# A nanobody against the helix and loop of a TusA sulfurtransferase

The surface covered by this binder consisted of a helix and the loop preceding it, near the N terminus of a sulfurtransferase TusA family protein from Cyanobacteriota. Both segments carried a mixture of charged and hydrophobic side chains. The binder was a nanobody of 118 residues.

Target sequence: MPNPDLDLRGVPCPLSFVRAKLYLEQVPTGTQTVLWVDLGEPVEQVPHSLRTDGYGVAVTPAVDYGVLTVQKS

Starting nanobody: EVQLQESGGGLVQAGGSLRLSCAASGSISSIALMGWYRQAPGKQREVVAVITSSGSTWYVDSVKGRFTISRDNAKNTVYLQMNSLKPEDTAVYYCNVAKSLSRDEQEWGKGTLVTVSS

Predicted complex (target, then binder):
């Protein structure tokens, strides 16, 4: 069973975005990172906020959560 | 299992400064994230500033340039230097620590009141 690099289910915005941003600042350039976020506000706002910071983000829905594949260029 | 103790709150006039401190004790192996949150009357709790063990920081826009977060990893203590305080900064300030950035393993302090009078 796959695991995310960072599981943010249960973390509301803006905390979900803040934690994602701080995690991604620690990863090497060129890294793909998989995040899990709640549906609703986080699955909409976290990708938006990360794209604004210059990350590439692909969003794939799971049944109960969103999967964000984040590219740090 | 982790205990958080905030201090440094109080009453201050607008334009003044306060420094908040929060010491973490108890069953601590490592702390990935420390931060300050605040809740004004009738409002939802909001994140003010957070800092990682490596020193990376984040601030809400309304406090950038006025507040500075720092941490002492040896003492497991986080600080919030609050300068140029405004009445809208009035809130109960809560310390938060997380062992990891994942959804579990965080603890909250009991809060310290900051009142900024005009």
């Amino acid at each position: 069973m796959p695991n995310p690099d960072l599981d943010l289910r249960g973390v509301p915005c803006p905390l979900s975005f803040v934690r994602a941003k701080l995690y991604l600042e620690q990863v090497p350039t060129g890294t793909q990172t998989v995040l899990w976020v709640d549906l609703g506000e986080p699955v909409e706002q976290v990708p938006h906020s990360l794209r604004t910071d210059g990350y590439g983000v692909a969003v794939t829905p799971a049944v109960d959560y969103g999967v964000l594949t984040v590219q740090k260029s | 299992e982790v205990q958080l103790q905030e201090s440094g709150g109080g009453l201050v006039q607008a334009g003044g400064s306060l420094r908040l401190s929060c010491a973490a004790s108890g069953s601590i192996s490592s702390i990935a994230l420390m931060g300050w949150y605040r809740q004004a009357p009738g409002k939802q709790r909001e994140v003010v500033a957070v800092i990682t063990s490596s020193g990376s920081t984040w601030y809400v826009d309304s406090v950038k340039g006025r507040f500075t977060i720092s941490r002492d990893n040896a003492k497991n203590t986080v600080y919030l230097q609050m300068n140029s305080l405004k009445p809208e900064d009035t809130a109960v300030y809560y310390c938060n620590v997380a062992k990891s950035l994942s959804r579990d393993e965080q603890e909250w302090g009991k809060g310290t009141l900051v009142t900024v009078s005009s």

Every structure and effect on binding described here was computed, and none was measured. Residues are numbered sequentially along each chain, without an antibody numbering scheme.

In the starting model, framework residues Y37 and V47 of the nanobody lay against target L15. CDR2 covered target V18 and L22, while CDR3 reached from target R19 and Y23 on the helix to D7 and R9 in the loop.

## CDR3 across the helix and loop

Trial 1 introduced three mutations into CDR3: N96W, L101Y and R103K. N96 had no lasting contact with the target. L101 lay against target Y23 and hydrogen-bonded through its backbone to R19. R103 shared a backbone hydrogen bond with target D7 and rested against the similarly charged R9.

The predicted effect on binding was favorable, and all three mutations were kept. W96 now covered target L15, and Y101 added target L6 and L22 to the contacts that leucine had made. K103 preserved the backbone bond and lay along target D7 and R9. The aromatic rings may have buried more hydrophobic surface, although no single mutation could be credited.

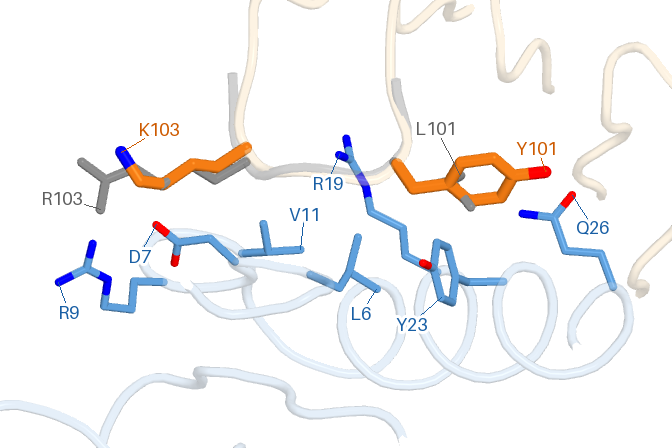
L101Y and R103K, with old side chains in gray and new ones in orange, beside target residues in blue, including L6, D7, R9, R19 and Y23. Here and below, any dashes link polar atoms that lie close in one sampled model; the text counts only contacts that most of the models share.

## CDR2 and CDR3 at the end of the helix

Trial 2 made the mutation S56G in CDR2, where serine had only grazed target L22 and E25. The change seemed to help predicted binding and was carried forward. G56 retained just a faint contact with target L22, so the contacts did not explain the gain. Glycine may have eased a tight turn or left more room beside the helix.

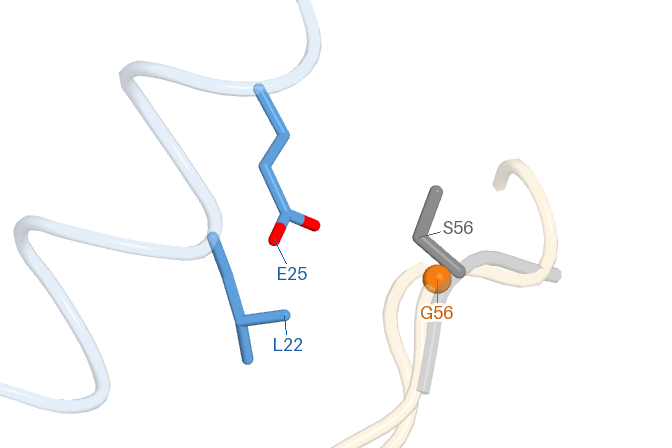
S56G beside target L22 and E25.

Trial 3 combined V50P, G56S and Y101P. In the best design so far, V50 rested on target V18 and L22, and G56 grazed L22. Y101 lay against target L6, L22 and Y23 and formed hydrogen bonds with R19 and Q26.

Modelled with the target, the variant was seemingly a far weaker binder, and it was discarded. It could not be placed reliably, so no new contacts could be read. Proline restricts the backbone and lacks an amide hydrogen, and either proline might have distorted a contact region. The return to serine also undid the previous gain.

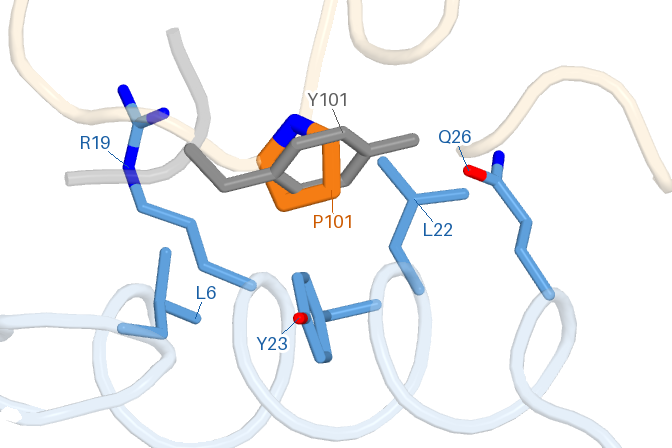
Y101P with target L6, R19, L22, Y23 and Q26.

## CDR3 along the target loop

Trial 4 tested S102N. The serine hydrogen-bonded to the backbone of target D7 and, through its own backbone, to target R19. The result was a loss of predicted affinity, and serine stayed. N102 made both of the same bonds, leaving the loss unexplained by the contacts. The larger amide may have fitted less comfortably in this version of the interface.

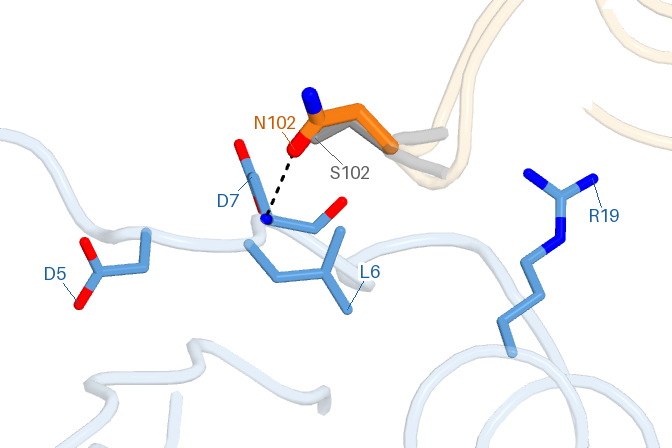
S102N near target D5, L6, D7 and R19.

Trial 5 introduced K103Y, replacing the lysine that lay along target D7 and R9 and paired with the D7 backbone. The mutation was a large loss for predicted binding and was rejected. The model gave no dependable arrangement of the complex. A bulky, rigid ring was perhaps unable to follow the target loop as a flexible, positively charged chain could.

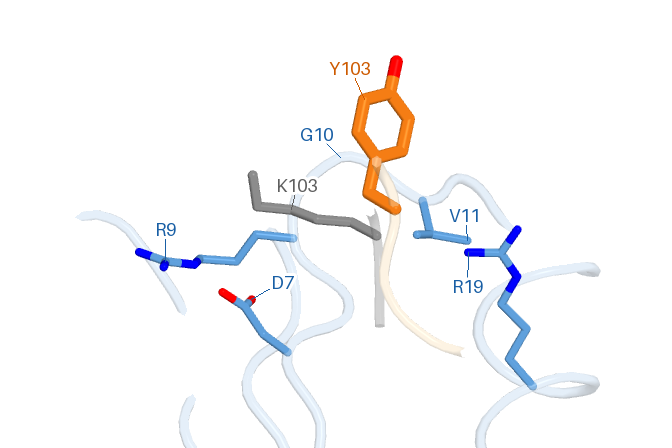
K103Y beside target D7, R9, G10, V11 and R19.

## Around target R19, L22 and Q26

Trial 6 brought together L33R, S54A and Y101R. L33, in CDR1, leaned on target R19, and S54 lightly touched target Q26. Y101 spanned target L6, L22 and Y23, with hydrogen bonds to R19 and Q26.

The computed outcome for binding was a steep decline, and none of the mutations was kept. No trustworthy binding geometry emerged. Placing two positive charges near target R19 while removing hydrophobic contacts was a plausible cause, but the individual effects could not be separated.

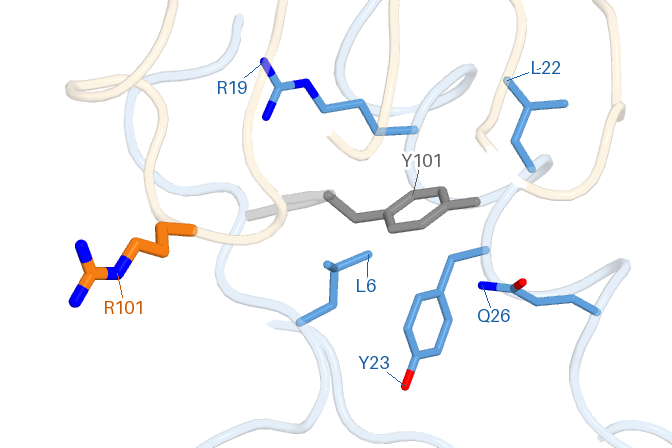
Y101R, overlaid on the earlier design's pose, with target L6, R19, L22, Y23 and Q26.

Trial 7 combined T57Q, S100V and Y101G. T57 and S100 made only marginal contacts, with target L22 and R19 respectively, whereas Y101 bridged target L6 and the helix. The predicted effect on binding was strongly unfavorable, and the best design so far was retained.

Again the nanobody's position was uncertain. Glycine would have removed the ring and loosened CDR3. Every variant that replaced Y101 had fared badly, which suggested that the tyrosine mattered, although each carried other mutations too.

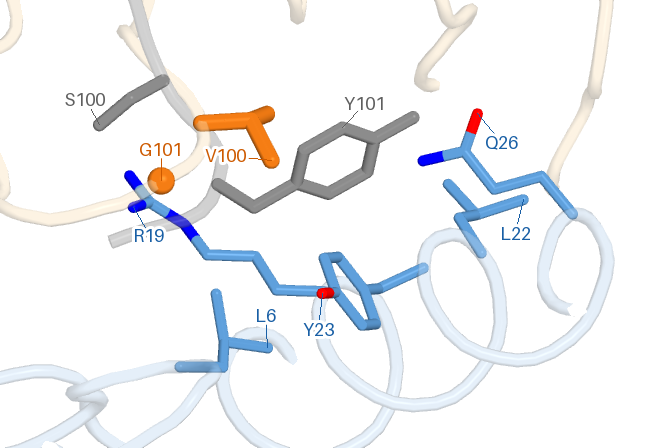
Y101G and S100V, overlaid on the earlier design's pose, near target L6, R19, L22, Y23 and Q26.

## CDR2 over target L22

Trial 8 made the mutation T52S, removing a methyl group from a residue that pressed on target L22. This seemed to help predicted binding greatly, and the variant became the best design so far.

S52 now only brushed target L22, but contacts appeared elsewhere. Binder V47 and W58 both reached target P14, and the backbone of binder S100 formed a hydrogen bond with target R19. The smaller side chain probably let the nanobody settle differently against the helix, so that a local reduction in contact improved the wider fit.

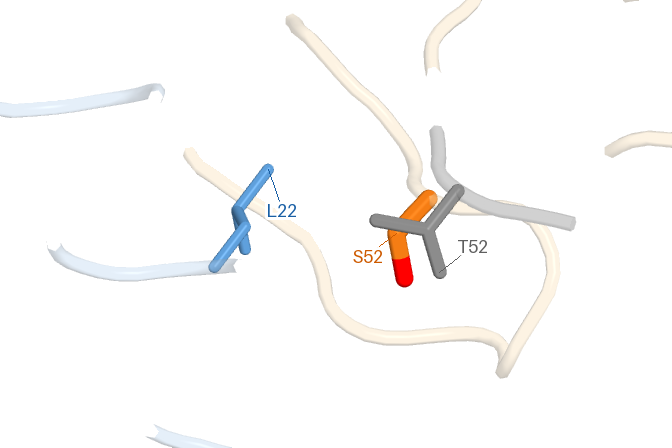
T52S next to target L22.

## CDR3 beside target D7 and R9

Trial 9 tested the reversion K103R. The lysine paired with the backbone of target D7 and lay against D7 and R9, close to the positive charge of the latter. Predicted affinity was about equal, so lysine remained.

Arginine kept these contacts and added a salt bridge to target D7 and a hydrogen bond to the R9 backbone, while binder W58 lost contact with target K21. Exposed polar interactions often yield little because they replace interactions with water, which may have been the case here.

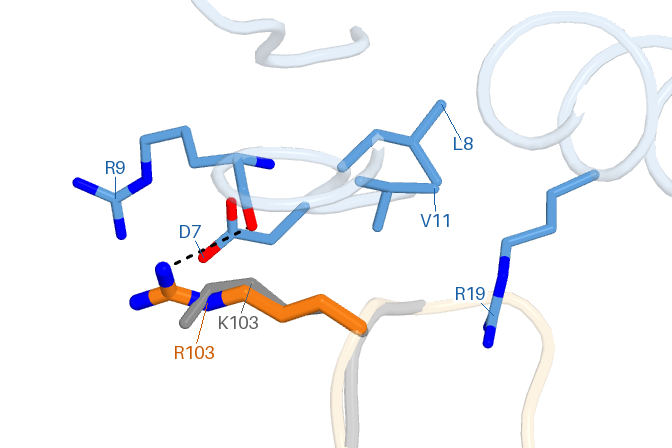
K103R with target D7, L8, R9, V11 and R19.

Trial 10 combined S102N, K103R and D104G. S102 bonded to target D7 and R19, K103 lay along target D7 and R9, and D104 had no persistent partner. Together the mutations were roughly neutral for predicted binding and were not adopted.

N102 kept its hydrogen bonds and also touched target L6, R103 formed the salt bridge with target D7, and G104 made no stable contact. Asparagine had been unfavorable alone, so its cost may have been offset by the accompanying mutations or by the intervening T52S.

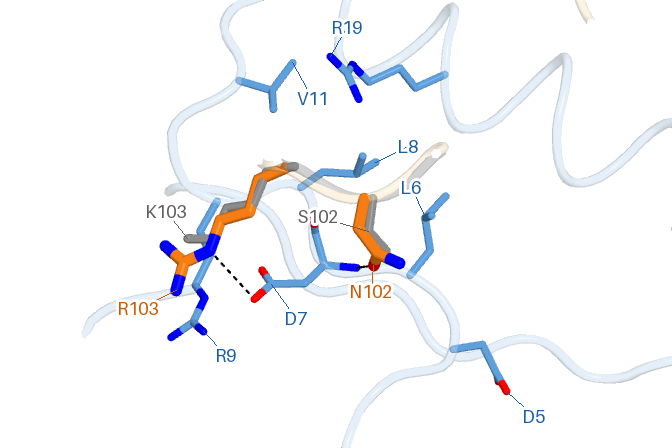
K103R and S102N beside target residues including L6, D7, R9 and R19.

## The face of the helix

Trial 11 introduced A98L in CDR3, where alanine scarcely reached target R19. The computed outcome for binding was a decline, and alanine was retained.

L98 pressed against target R19, which gained a salt bridge with binder D104 but lost its hydrogen bonds to the backbones of binder S100 and Y101. Binder W58 also lost target K21. The leucine apparently displaced the arginine from a more valuable set of interactions.

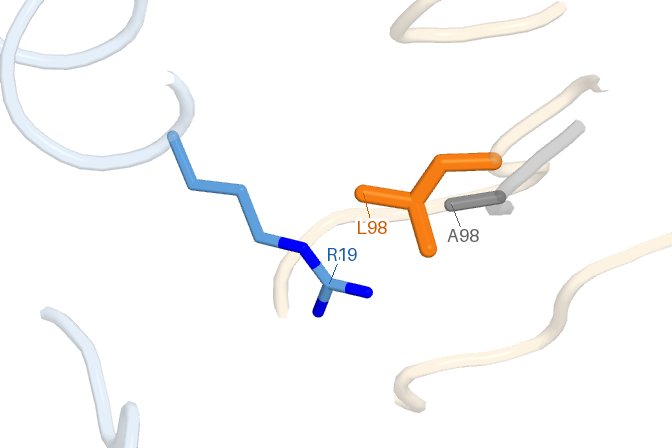
A98L next to target R19.

Trial 12 tested W58F in CDR2. The tryptophan covered target P14, V18 and K21. The predicted effect on binding was strongly unfavorable, and tryptophan stayed. F58 reached only target V18, and although binder K103 moved away from the like charge of target R9, this did not compensate. A single ring was probably too small to span successive turns of the helix.

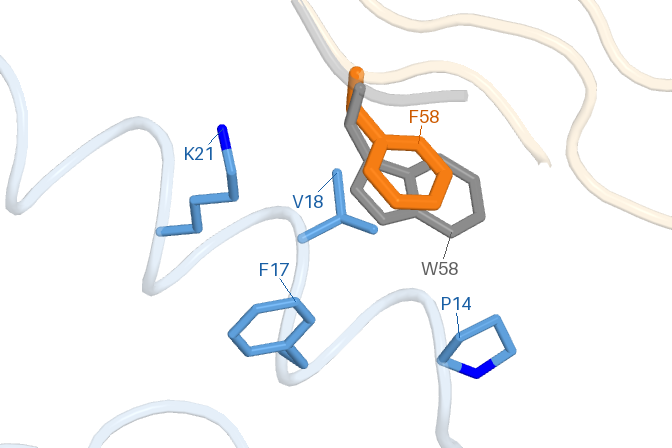
W58F with target P14, F17, V18 and K21.

Trial 13 made the mutation T57N, at a residue that skimmed target K21 and L22. It seemed to matter little for predicted binding and was not kept. The backbone of N57 formed a hydrogen bond with target K21, while binder W58 lost its contact with that lysine. One interaction may simply have been traded for another.

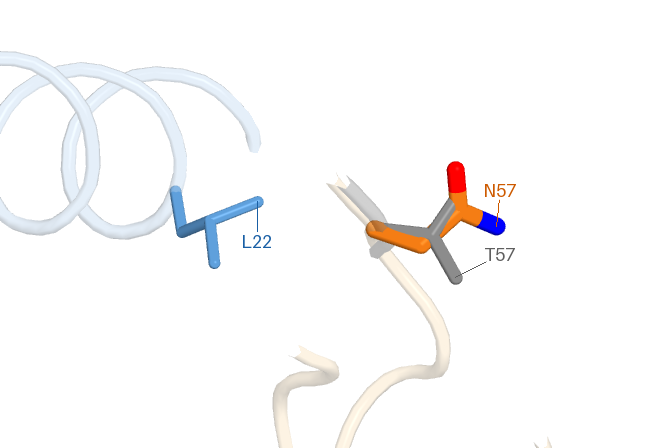
T57N near target L22.

Trial 14 introduced G56V, where glycine lay just within reach of target L22 and E25. Modelled in the complex, the variant was seemingly a much weaker binder, and glycine was retained. V56 made fuller contact with both target residues, while binder W58 lost target K21. Glycine had now outperformed serine and valine, consistent with a need for either space or an unusual backbone conformation.

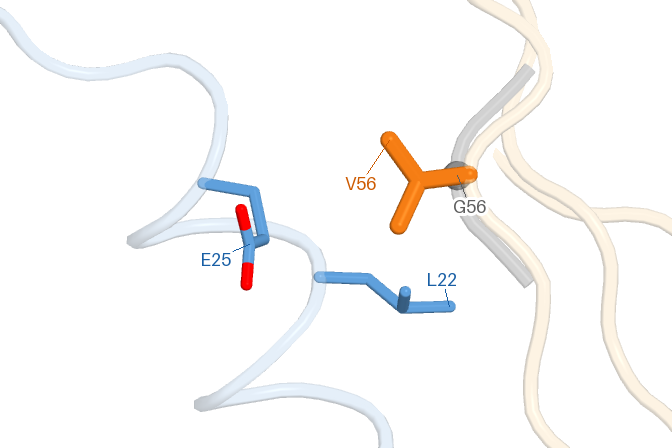
G56V beside target L22 and E25.

## CDR2 on the helix and CDR3 on the loop

Trial 15 combined S54P, K103R and D104G. S54 grazed target Q26, K103 lay along target D7 and R9 with its backbone bond to D7, and D104 had no regular contact. The variant gained predicted affinity, and all three mutations were carried forward.

P54 still only grazed target Q26, and G104 had no steady partner. R103 formed its salt bridge with target D7, binder S102 settled against D7, and binder W58 lost target K21. Because K103R alone had been neutral, the gain may have depended on the combination, perhaps through altered loop shapes.

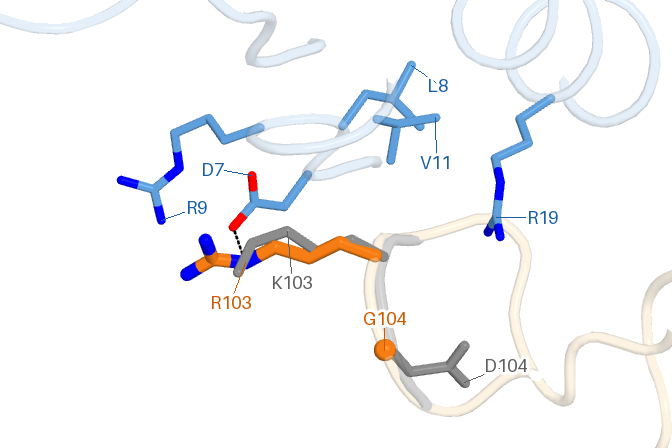
K103R and D104G with target D7, L8, R9, V11 and R19.

Trial 16 introduced V50L, T57I and R103S. V50 sat on target V18 and L22, and T57 skimmed K21 and L22. R103 lay against target D7 and R9, holding D7 by a backbone bond and a salt bridge. The set was a large loss for predicted binding and was rejected.

L50 touched the same residues as valine, and I57 only grazed target L22. S103 hydrogen-bonded to the backbone of target D7 and R9 but gave up the packing and salt bridge. Binder L33 and W96 moved onto target R19, while binder S52, W96 and S100 lost their contacts with target L22, L15 and R19, respectively. Extra bulk in CDR2, the shorter residue in CDR3, or both may have shifted the nanobody.

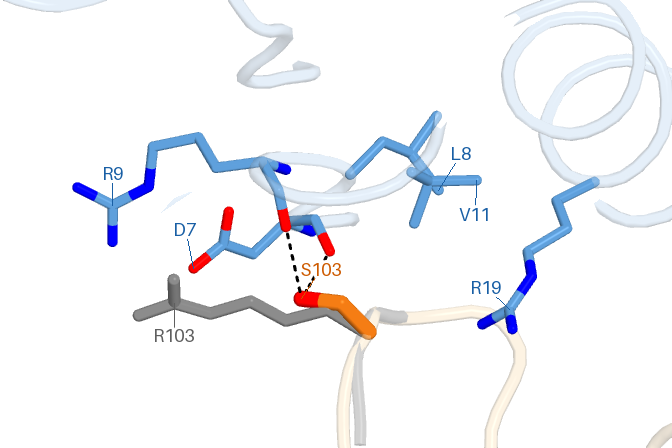
R103S beside target D7, L8, R9, V11 and R19.

Trial 17 combined V50L, G56V and R103D. V50 covered target V18 and L22, G56 brushed L22 and E25, and R103 engaged D7 and R9. The computed outcome for binding was a sharp decline, and the variant was discarded.

L50 kept valine's partners and V56 pressed on target L22 and E25. D103 touched only target V11, having lost even the backbone bond to D7. Binder W96 moved from target L15 to R19, and binder V47 and S52 lost target P14 and L22, respectively. Repulsion from target D7 may have contributed, but G56V had already been very damaging alone.

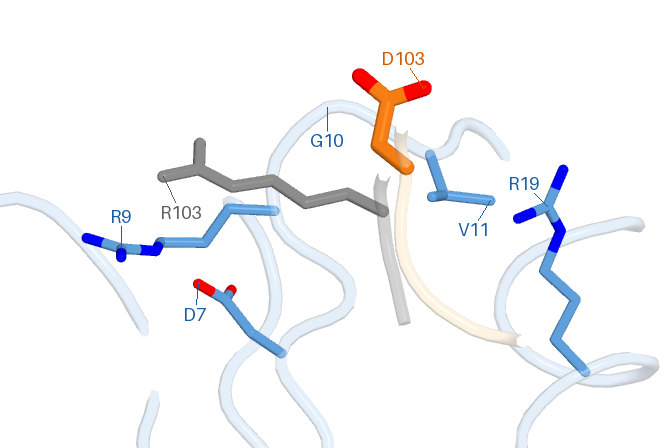
R103D near target D7, R9, G10, V11 and R19.

Trial 18 tested P54A, where proline made slight contact with target Q26. The predicted effect on binding was essentially null, and proline was kept. A54 made the same slight contact. Binder W96 gained target R19, while binder L33 and Y101 no longer rested against target L22 and Q26, respectively. The proline ring itself therefore seemed unnecessary for the gain in trial 15.

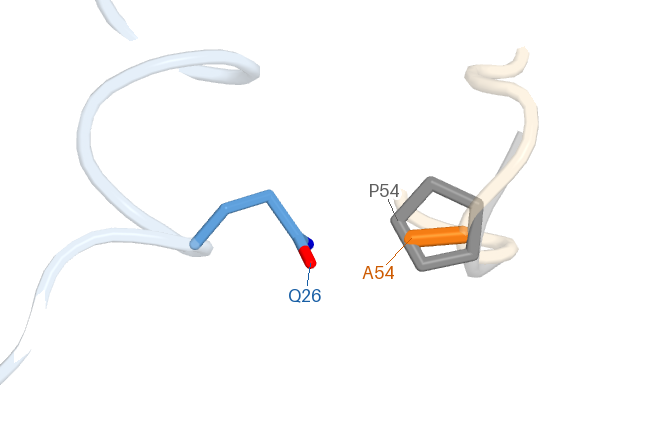
P54A next to target Q26.

## The interface as a whole

The best design overall came from trial 15. It differed from the start by T52S, S54P, S56G, N96W, L101Y and D104G, with position 103 restored to arginine. Its interface was modelled with confidence, and its predicted binding was far better than that of the starting nanobody.

Final nanobody: EVQLQESGGGLVQAGGSLRLSCAASGSISSIALMGWYRQAPGKQREVVAVISSPGGTWYVDSVKGRFTISRDNAKNTVYLQMNSLKPEDTAVYYCWVAKSYSRGEQEWGKGTLVTVSS

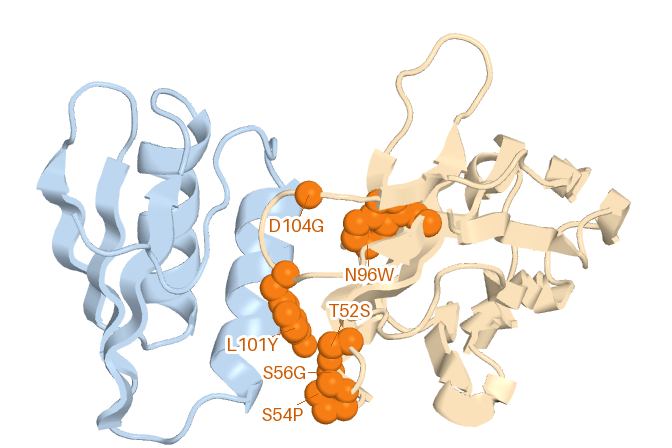
The final complex, with the target in pale blue, the binder in pale orange and the side chains that differ from the start as orange spheres.

Against the target helix, the predictions favored broad aromatic side chains supported by compact neighbors. Binder W58 covered target P14 and V18, where phenylalanine was a poor substitute. Binder W96 covered target L15, and binder Y101 joined target L6 to L22, Y23 and Q26, although neither was tested alone. Binder L33, V47 and V50 completed the hydrophobic surface. Small residues were preferred at binder positions 52 (serine), 56 (glycine) and 98 (alanine).

For the polar surface, the predictions favored hydrogen bonds to target R19 from binder Q106 and the backbone of binder residues 100 to 102. Target D7 was best served by serine at binder position 102 and a long, positive side chain at 103, with lysine and arginine about equal. Binder positions 54 and 57 tolerated the single substitutions tried.

The predictions argued against added bulk at binder positions 56 and 98 and against tyrosine at 103. Less certainly, since the evidence came from combined mutations, they argued against replacing V50 or Y101, placing arginine near target R19, or putting a short or acidic residue at 103.